User: How does a nanobody grip a mostly helical surface where greasy leucines lie among charged and polar side chains? It has to cover the hydrocarbon without burying a charge that has no partner. The target is a putative pre-16S rRNA nuclease from Bacillota.

Target sequence: MQRVVGLDVGNKTIGVAVSDPLGLTAQGVTVLKRSQLTADVEAVINILERYQTQEVVIGLPLNMNGTKGPQAQVAEDFGAALQEQGIKISFIDERLTSVAAERVLLAGDVRRAKRKQVIDMLAAQLILEVYLQRRQAK

Starting nanobody: EVQLVESGGGLVQPGGSLRLSCTASGMTSDILLMGWYRQAPGNQRELAATINSNGRTAYADSVKGRFTISRDKNTVYLQMNSLKPEDTAVYYCHLRRIISDDSARRYWGQGTQVTVSS

This is the structural model for those sequences.
């Protein structure tokens, strides 16, 4: 079994989570501050090398009516840049999973400063958890 | 560590009701979410209902208006009304708690079977 990395790609930050070596659970790693696409891709590749994996899942935050907004385009563009580097990319549609519901509820708990960092990473954890669960069902 | 104990599953006819409960014990500080996922044979595990530490709730569209989640301290309840055959699944209690400055962990119960058939 191989680790998988989950990404919550935004305009200003990238949330990062990683699975255990058996691909069963997800744990937050960090939140990267975005600068330029090439530097951001390199930063993610360095994390992939650290965890010895080439498999990445990215959340796709479509609008509720199914159209792509700016956030979904940002995620797809980043995924394409990683694919050019030979990385295996999968997308999780956030509308139809627990990710959307849990993001909303967790945003309501950000009143304490130290909880904010955990909550910022939780989106990547949620995305990765959905992917791992679906992979086990195959 | 955290332990989750579920109860309340069973066999019921369409249109009937069941109430699930789940009690968390062990290390239960810093709970962010509690709730219920379900998995029918051949399907992916999906969210049914969840509740945060402030009492706000979220439901899957398929159960809105029929299921009600509530929480009393470390126990979460799911009232399931107007049950349909499509609600047949194993229902898993879950919770998510902060375990460090950079990590929150999800815990699962063993699951309780709900069967809706005539």
């Amino acid at each position: 079994m191989q680790r998988v990395v989950g990404l919550d790609v935004g305009n200003k930050t990238i949330g990062v989570a990683v699975s255990d070596p058996l691909g069963l659970t997800a744990q937050g790693v960090t939140v990267l501050k975005r600068s330029q696409l090439t530097a951001d891709v390199e930063a993610v590749i360095n994390i992939l090398e650290r965890y010895q994996t080439q498999e990445v899942v990215i959340g796709l935050p479509l609008n509720m009516n199914g159209t792509k907004g700016p956030q979904a385009q940002v995620a797809e563009d980043f995924g394409a840049a990683l694919q050019e580097q030979g990385i295996k990319i999968s997308f999780i549609d956030e509308r139809l999973t627990s990710v959307a519901a849990e993001r909303v509820l967790l945003a309501g708990d950000v009143r304490r400063a130290k909880r904010k960092q955990v909550i910022d990473m939780l989106a990547a954890q949620l995305i990765l958890e959905v992917y791992l669960q679906r992979r086990q069902a195959k | 560590e955290v332990q989750l104990v579920e109860s309340g599953g069973g066999l019921v006819q369409p249109g009937g009701s069941l109430r699930l409960s789940c009690t968390a014990s062990g290390m239960t500080s810093d709970i962010l979410l509690m709730g219920w996922y379900r998995q029918a044979p051949g399907n992916q595990r999906e969210l049914a209902a969840t509740i945060n530490s402030n009492g706000r709730t979220a439901y899957a569209d398929s159960v809105k208006g029929r299921f009600t989640i509530s929480r009393d301290k470390n126990t979460v309840y799911l009232q399931m009304n107007s049950l349909k055959p499509e609600d047949t699944a194993v229902y898993y209690c879950h919770l998510r708690r902060i375990i460090s400055d950079d990590s929150a962990r999800r815990y699962w119960g063993q699951g309780t079977q709900v069967t809706v058939s005539s």

Expert: That balance has to be struck position by position. Nothing here is measured: structures and binding effects alike are computational predictions. Residues are numbered sequentially along each chain, not by an antibody scheme. Each variant is compared with the template, the best design so far. The first template is the starting nanobody, which cannot be placed reliably on the target.

User: Is A104V, in the binder's CDR3, harmful or helpful to the complex?

Expert: Harmful, by prediction. Valine adds two methyl groups, but neither version settles into a trustworthy pose, so the comparison is uncertain and no contact explains it. The template keeps alanine.

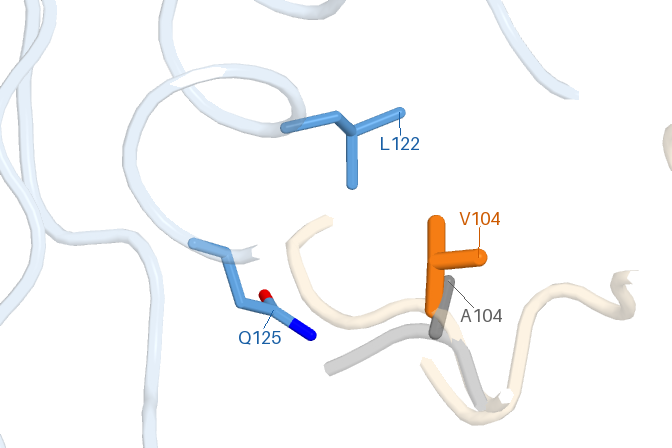
A104V near target L122 and Q125, with the old binder laid onto the new pose, the old side chain gray, the new one orange and target residues blue. Dashes in these pictures mark polar contacts in a single prediction; the text goes by what most predictions agree on, which may be fewer bonds.

User: Does R96Y, also in CDR3, cost us anything in binding?

Expert: No, it brings a large predicted gain. With arginine there is no dependable pose; with tyrosine there is one. Binder Y96 lies against target L122 and L126 and hydrogen-bonds to target Q125 and E129. A ring tipped with a hydroxyl plausibly suits a place where leucines border polar groups. This variant becomes the template.

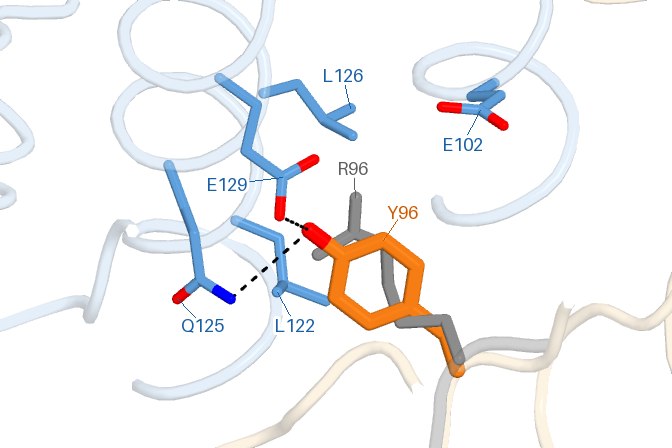
R96Y with target E102, L122, Q125, L126 and E129.

User: Relative to that template, is the CDR2 variant R56D a tighter or a looser binder?

Expert: Looser, as modelled. Either side chain only grazes target L105. Elsewhere, binder A58 gains contact with that leucine, while binder L32 loses target D109. Reversing the charge breaks no salt bridge, so the cause may be indirect. Arginine stays.

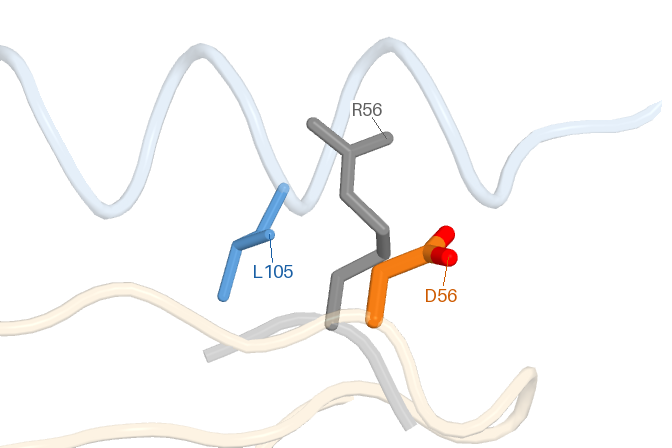
R56D beside target L105.

User: Does R106N in CDR3 strengthen binding?

Expert: No, predicted binding gets far weaker. Binder R106 forms salt bridges with target E102 and E129, and with asparagine the nanobody has no reliable placement. A short, neutral amide probably cannot replace a long cation between two carboxylates. The substitution is dropped.

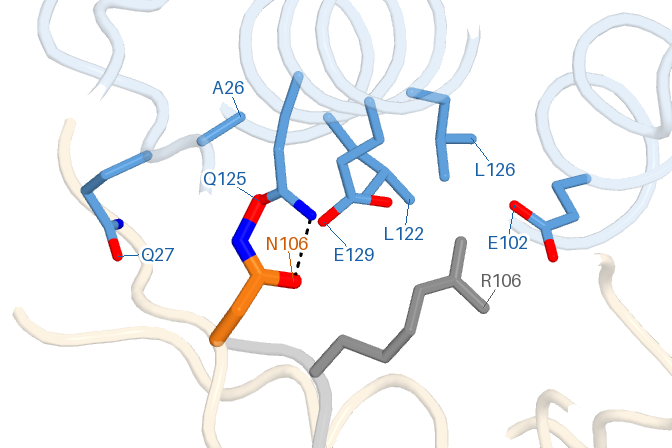
R106N with target residues including E102, Q125 and E129.

User: Does T50F in CDR2 leave binding unchanged?

Expert: No, computed binding goes down sharply. Binder T50 rests against target L105, and phenylalanine leaves the pose unresolved. A ring can suit a leucine neighbor, but there may be too little room for one here. Threonine stays.

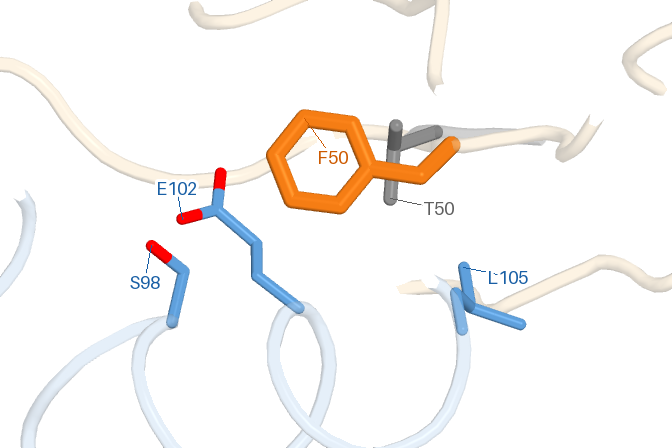
T50F with target S98, E102 and L105.

User: Would the binder's R106Y help or harm the complex?

Expert: It is predicted to harm it. The salt bridges to target E102 and E129 give way to ring contacts with target L122, Q125 and L126. Binder Y96 loses Q125 and L126, instead reaching target L106 and the backbone of target V118. Binder R45 gains a backbone hydrogen bond to target Q133, and binder L32 loses target D109. Tyrosine fares less badly than asparagine, perhaps because it offers packing, but that seems not to repay the lost charge pairing. Arginine is retained.

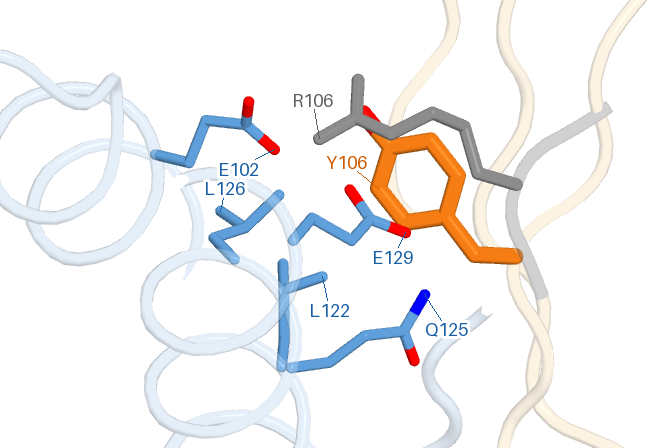
R106Y with target E102, L122, Q125, L126 and E129.

User: Is there a binding cost to R105S in CDR3?

Expert: Yes, binding is lost in the prediction. Binder R105 only brushes target Q125, and serine only brushes target Q27. The larger changes lie elsewhere: binder Y96 loses target Q125 and L126, and binder L32 loses target D109. New contacts from binder A58 to target L105 and binder I98 to target V118 apparently do not compensate. The arginine may help shape the loop, and it stays.

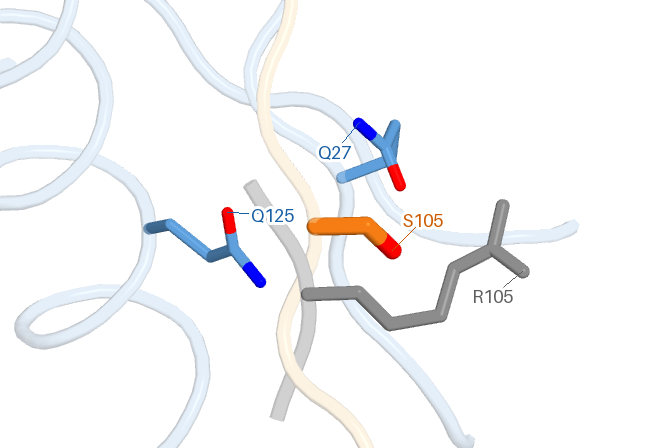
R105S with target Q27 and Q125.

User: Does the CDR3 variant D101I bind more tightly or more loosely than the template?

Expert: More loosely, by computation. Isoleucine, like the aspartate, makes only glancing contact with target V118, so the extra hydrocarbon finds little to cover. Binder R105 gains a hydrogen bond to target Q27, and the contacts leave the decline unexplained. The template is unchanged.

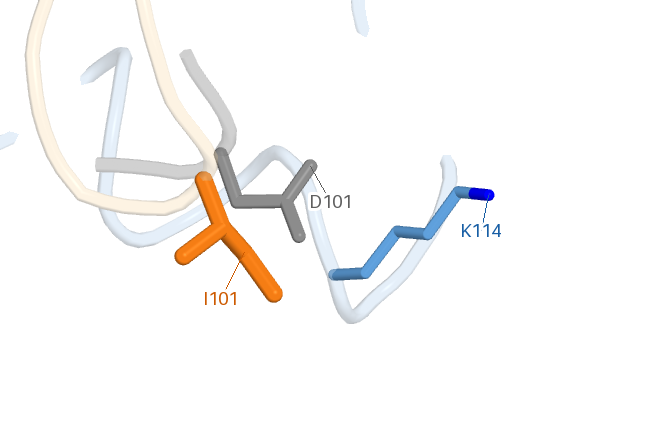
D101I near target K114.

User: Does L33H in CDR1 strengthen the interaction?

Expert: No, it is expected to weaken it. Binder L33 nestles against target E102, L105 and L106. Histidine keeps all three, adding a hydrogen bond to E102 and a backbone hydrogen bond to target D109. Stripping water from a polar ring beside two leucines may cost more than those bonds return. Leucine stays.

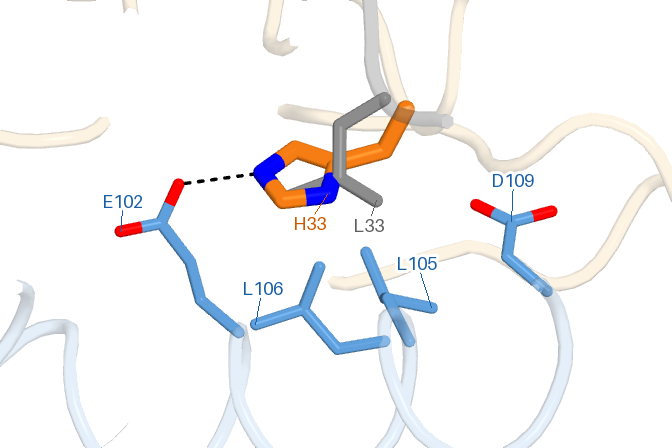
L33H with target E102, L105, L106 and D109.

User: Is binding the same with N52R in CDR2?

Expert: No, predicted binding falls steeply. Binder N52 hydrogen-bonds to the backbone of target L105 and sits against L105 and target D109. Arginine might seem a good partner for that aspartate, yet it yields no credible pose. It is probably too long for a spot so close to the target's main chain, and it is not kept.

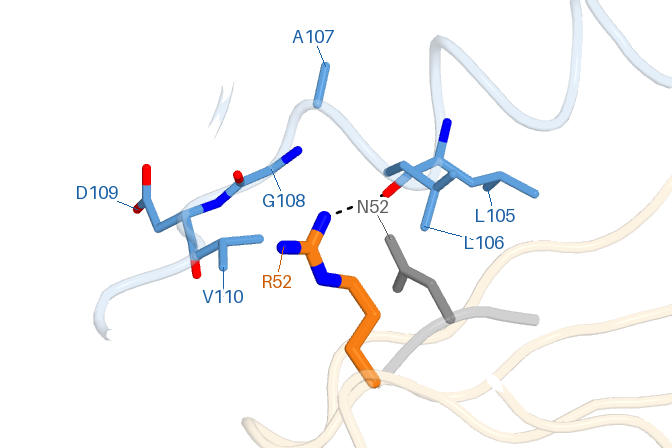
N52R with the target stretch from L105 to V110.

User: With binder Y96 now in the template, is A104V harmful or helpful?

Expert: Helpful, in this prediction. Binder A104 touches target L122, whereas valine reaches target V118, and both keep a backbone hydrogen bond to target Q125. Binder Y96 loses its bond to Q125 but gains target L106. Binder L33 adds a backbone hydrogen bond to target D109, and binder N54 meets target R112. Given its earlier result, valine's extra hydrocarbon may pay only once the loop has a defined seat. This variant becomes the template.

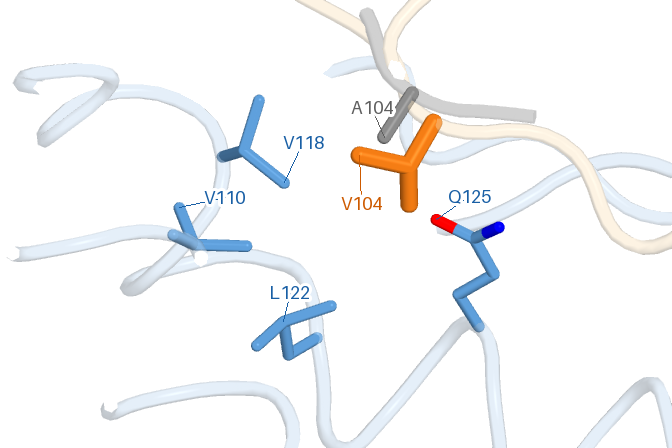
A104V with target V110, V118, L122 and Q125.

User: Does R56D cost anything on this template?

Expert: No, modelled binding holds about level. Binder R56 lies against target L105, and aspartate keeps only a faint contact. The position appears peripheral, with an effect that depends on the background. Neither comparison favors aspartate, so arginine remains.

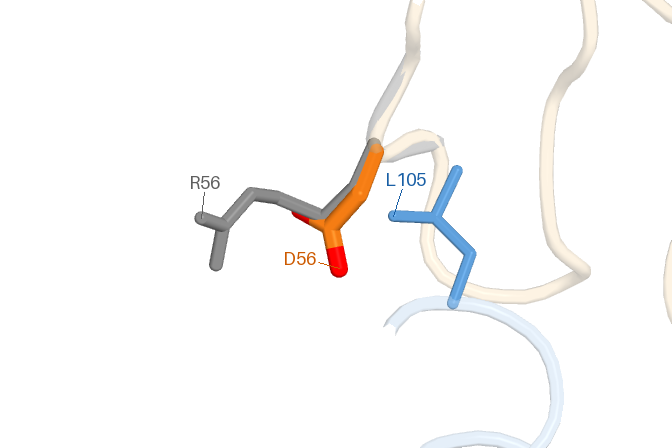
R56D next to target L105.

User: With binder V104 in place, is the R106N variant tighter or looser?

Expert: Far looser, the prediction says. Again the salt bridges to target E102 and E129 are forfeited, along with any reliable pose. The same result on two templates supports reading this arginine as an anchor, and it stays.

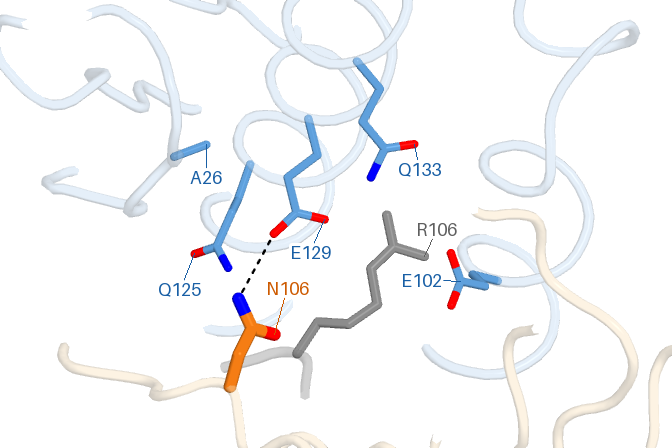
R106N with target residues including E102, E129 and Q133.

User: Does I99L in CDR3 strengthen binding?

Expert: Yes, it strengthens predicted binding. Binder I99 skims target Q27, while L99 makes a backbone hydrogen bond to target R115. Binder D102 now forms a salt bridge with R115, hydrogen-bonds to target Q117 and leans on target V118. Binder V104 loses V118, and binder W108 loses target Q133. Leucine is isoleucine's isomer, so the gain probably comes from shape: moving the branch away from the backbone may let the loop settle differently. This is the new template.

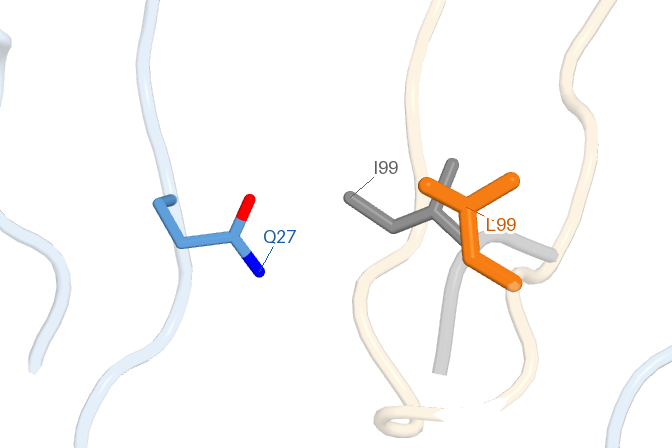
I99L near target Q27.

User: Does the binder's D102V leave binding unchanged?

Expert: No, computed binding drops a long way. Valine trades the aspartate's contacts with target R115, Q117 and V118 for contact with target M121, and binder L99 loses its backbone bond to R115. The carboxylate seems to fasten this part of the loop in a way hydrocarbon cannot. Aspartate stays.

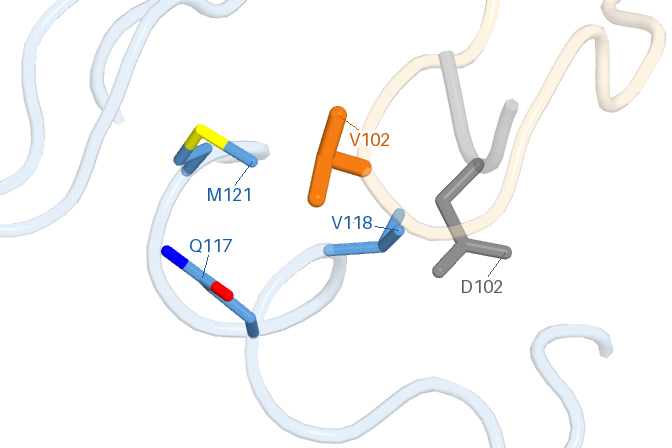
D102V with target Q117, V118 and M121, with the old binder laid onto the new pose.

User: Is Y96L in CDR3 harmful or helpful?

Expert: Very harmful, as predicted. Binder Y96 touches target L106, L126 and E129 and hydrogen-bonds to the glutamate; leucine touches only target L122. The pose shifts, and binder L32, L33 and S53 all lose contacts with target D109. Binder I98 gains target V118 and binder S103 bonds to target Q27, apparently a poor exchange. Since arginine also does badly here, the position likely needs the ring, its hydroxyl or both. Tyrosine is kept.

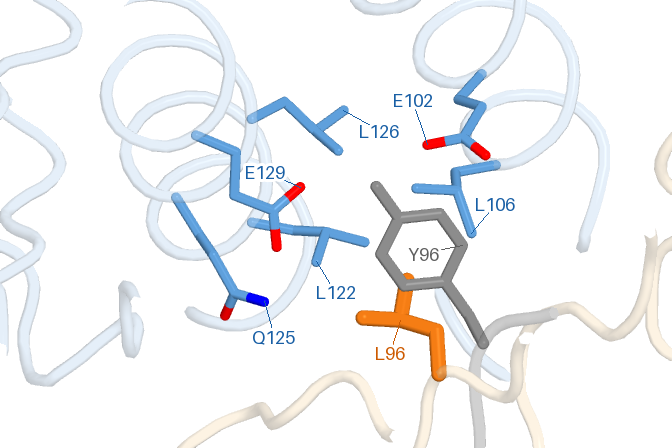
Y96L with target E102, L106, L122, Q125, L126 and E129.

User: Which design is best overall?

Expert: The one carrying R96Y+I99L+A104V. It is predicted to bind far better than the start, with a confidently modelled interface.

Final sequence: EVQLVESGGGLVQPGGSLRLSCTASGMTSDILLMGWYRQAPGNQRELAATINSNGRTAYADSVKGRFTISRDKNTVYLQMNSLKPEDTAVYYCHLYRILSDDSVRRYWGQGTQVTVSS

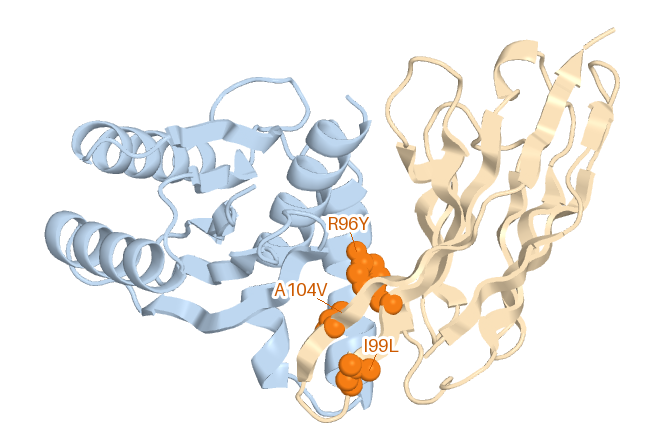
The whole final complex, with the target pale blue, the binder pale orange and side chains that differ from the start as orange spheres.

User: What does this target want from a binder?

Expert: The predictions favor hydrophobic cover for its leucines, with well-placed partners for the charges around them. At the center, that means a tyrosine at binder 96 against target L106, L126 and E129, and an arginine at binder 106 bridging target E102 and E129. An aspartate at binder 102 pairs with target R115, apparently helped by leucine at 99. Once the tyrosine is present, valine is preferred at binder 104, which in the final model meets target L122.

Around target L105 and D109, the predictions favor leucine at binder 33 and compact side chains at binder 50 and 52. Binder L32, S53 and N54 extend this edge toward target R112, while the binder's framework residues Y37, Q44, R45 and L47 reach target S98, E102, Q133 and R134, though no variant tests those positions.

The predictions argue against removing either salt-bridging side chain, adding bulk at binder 50 or 52, putting histidine at 33 or replacing the tyrosine with leucine. They also caution against treating light contacts such as binder D101 and R105 as free to change, or judging a substitution apart from its template.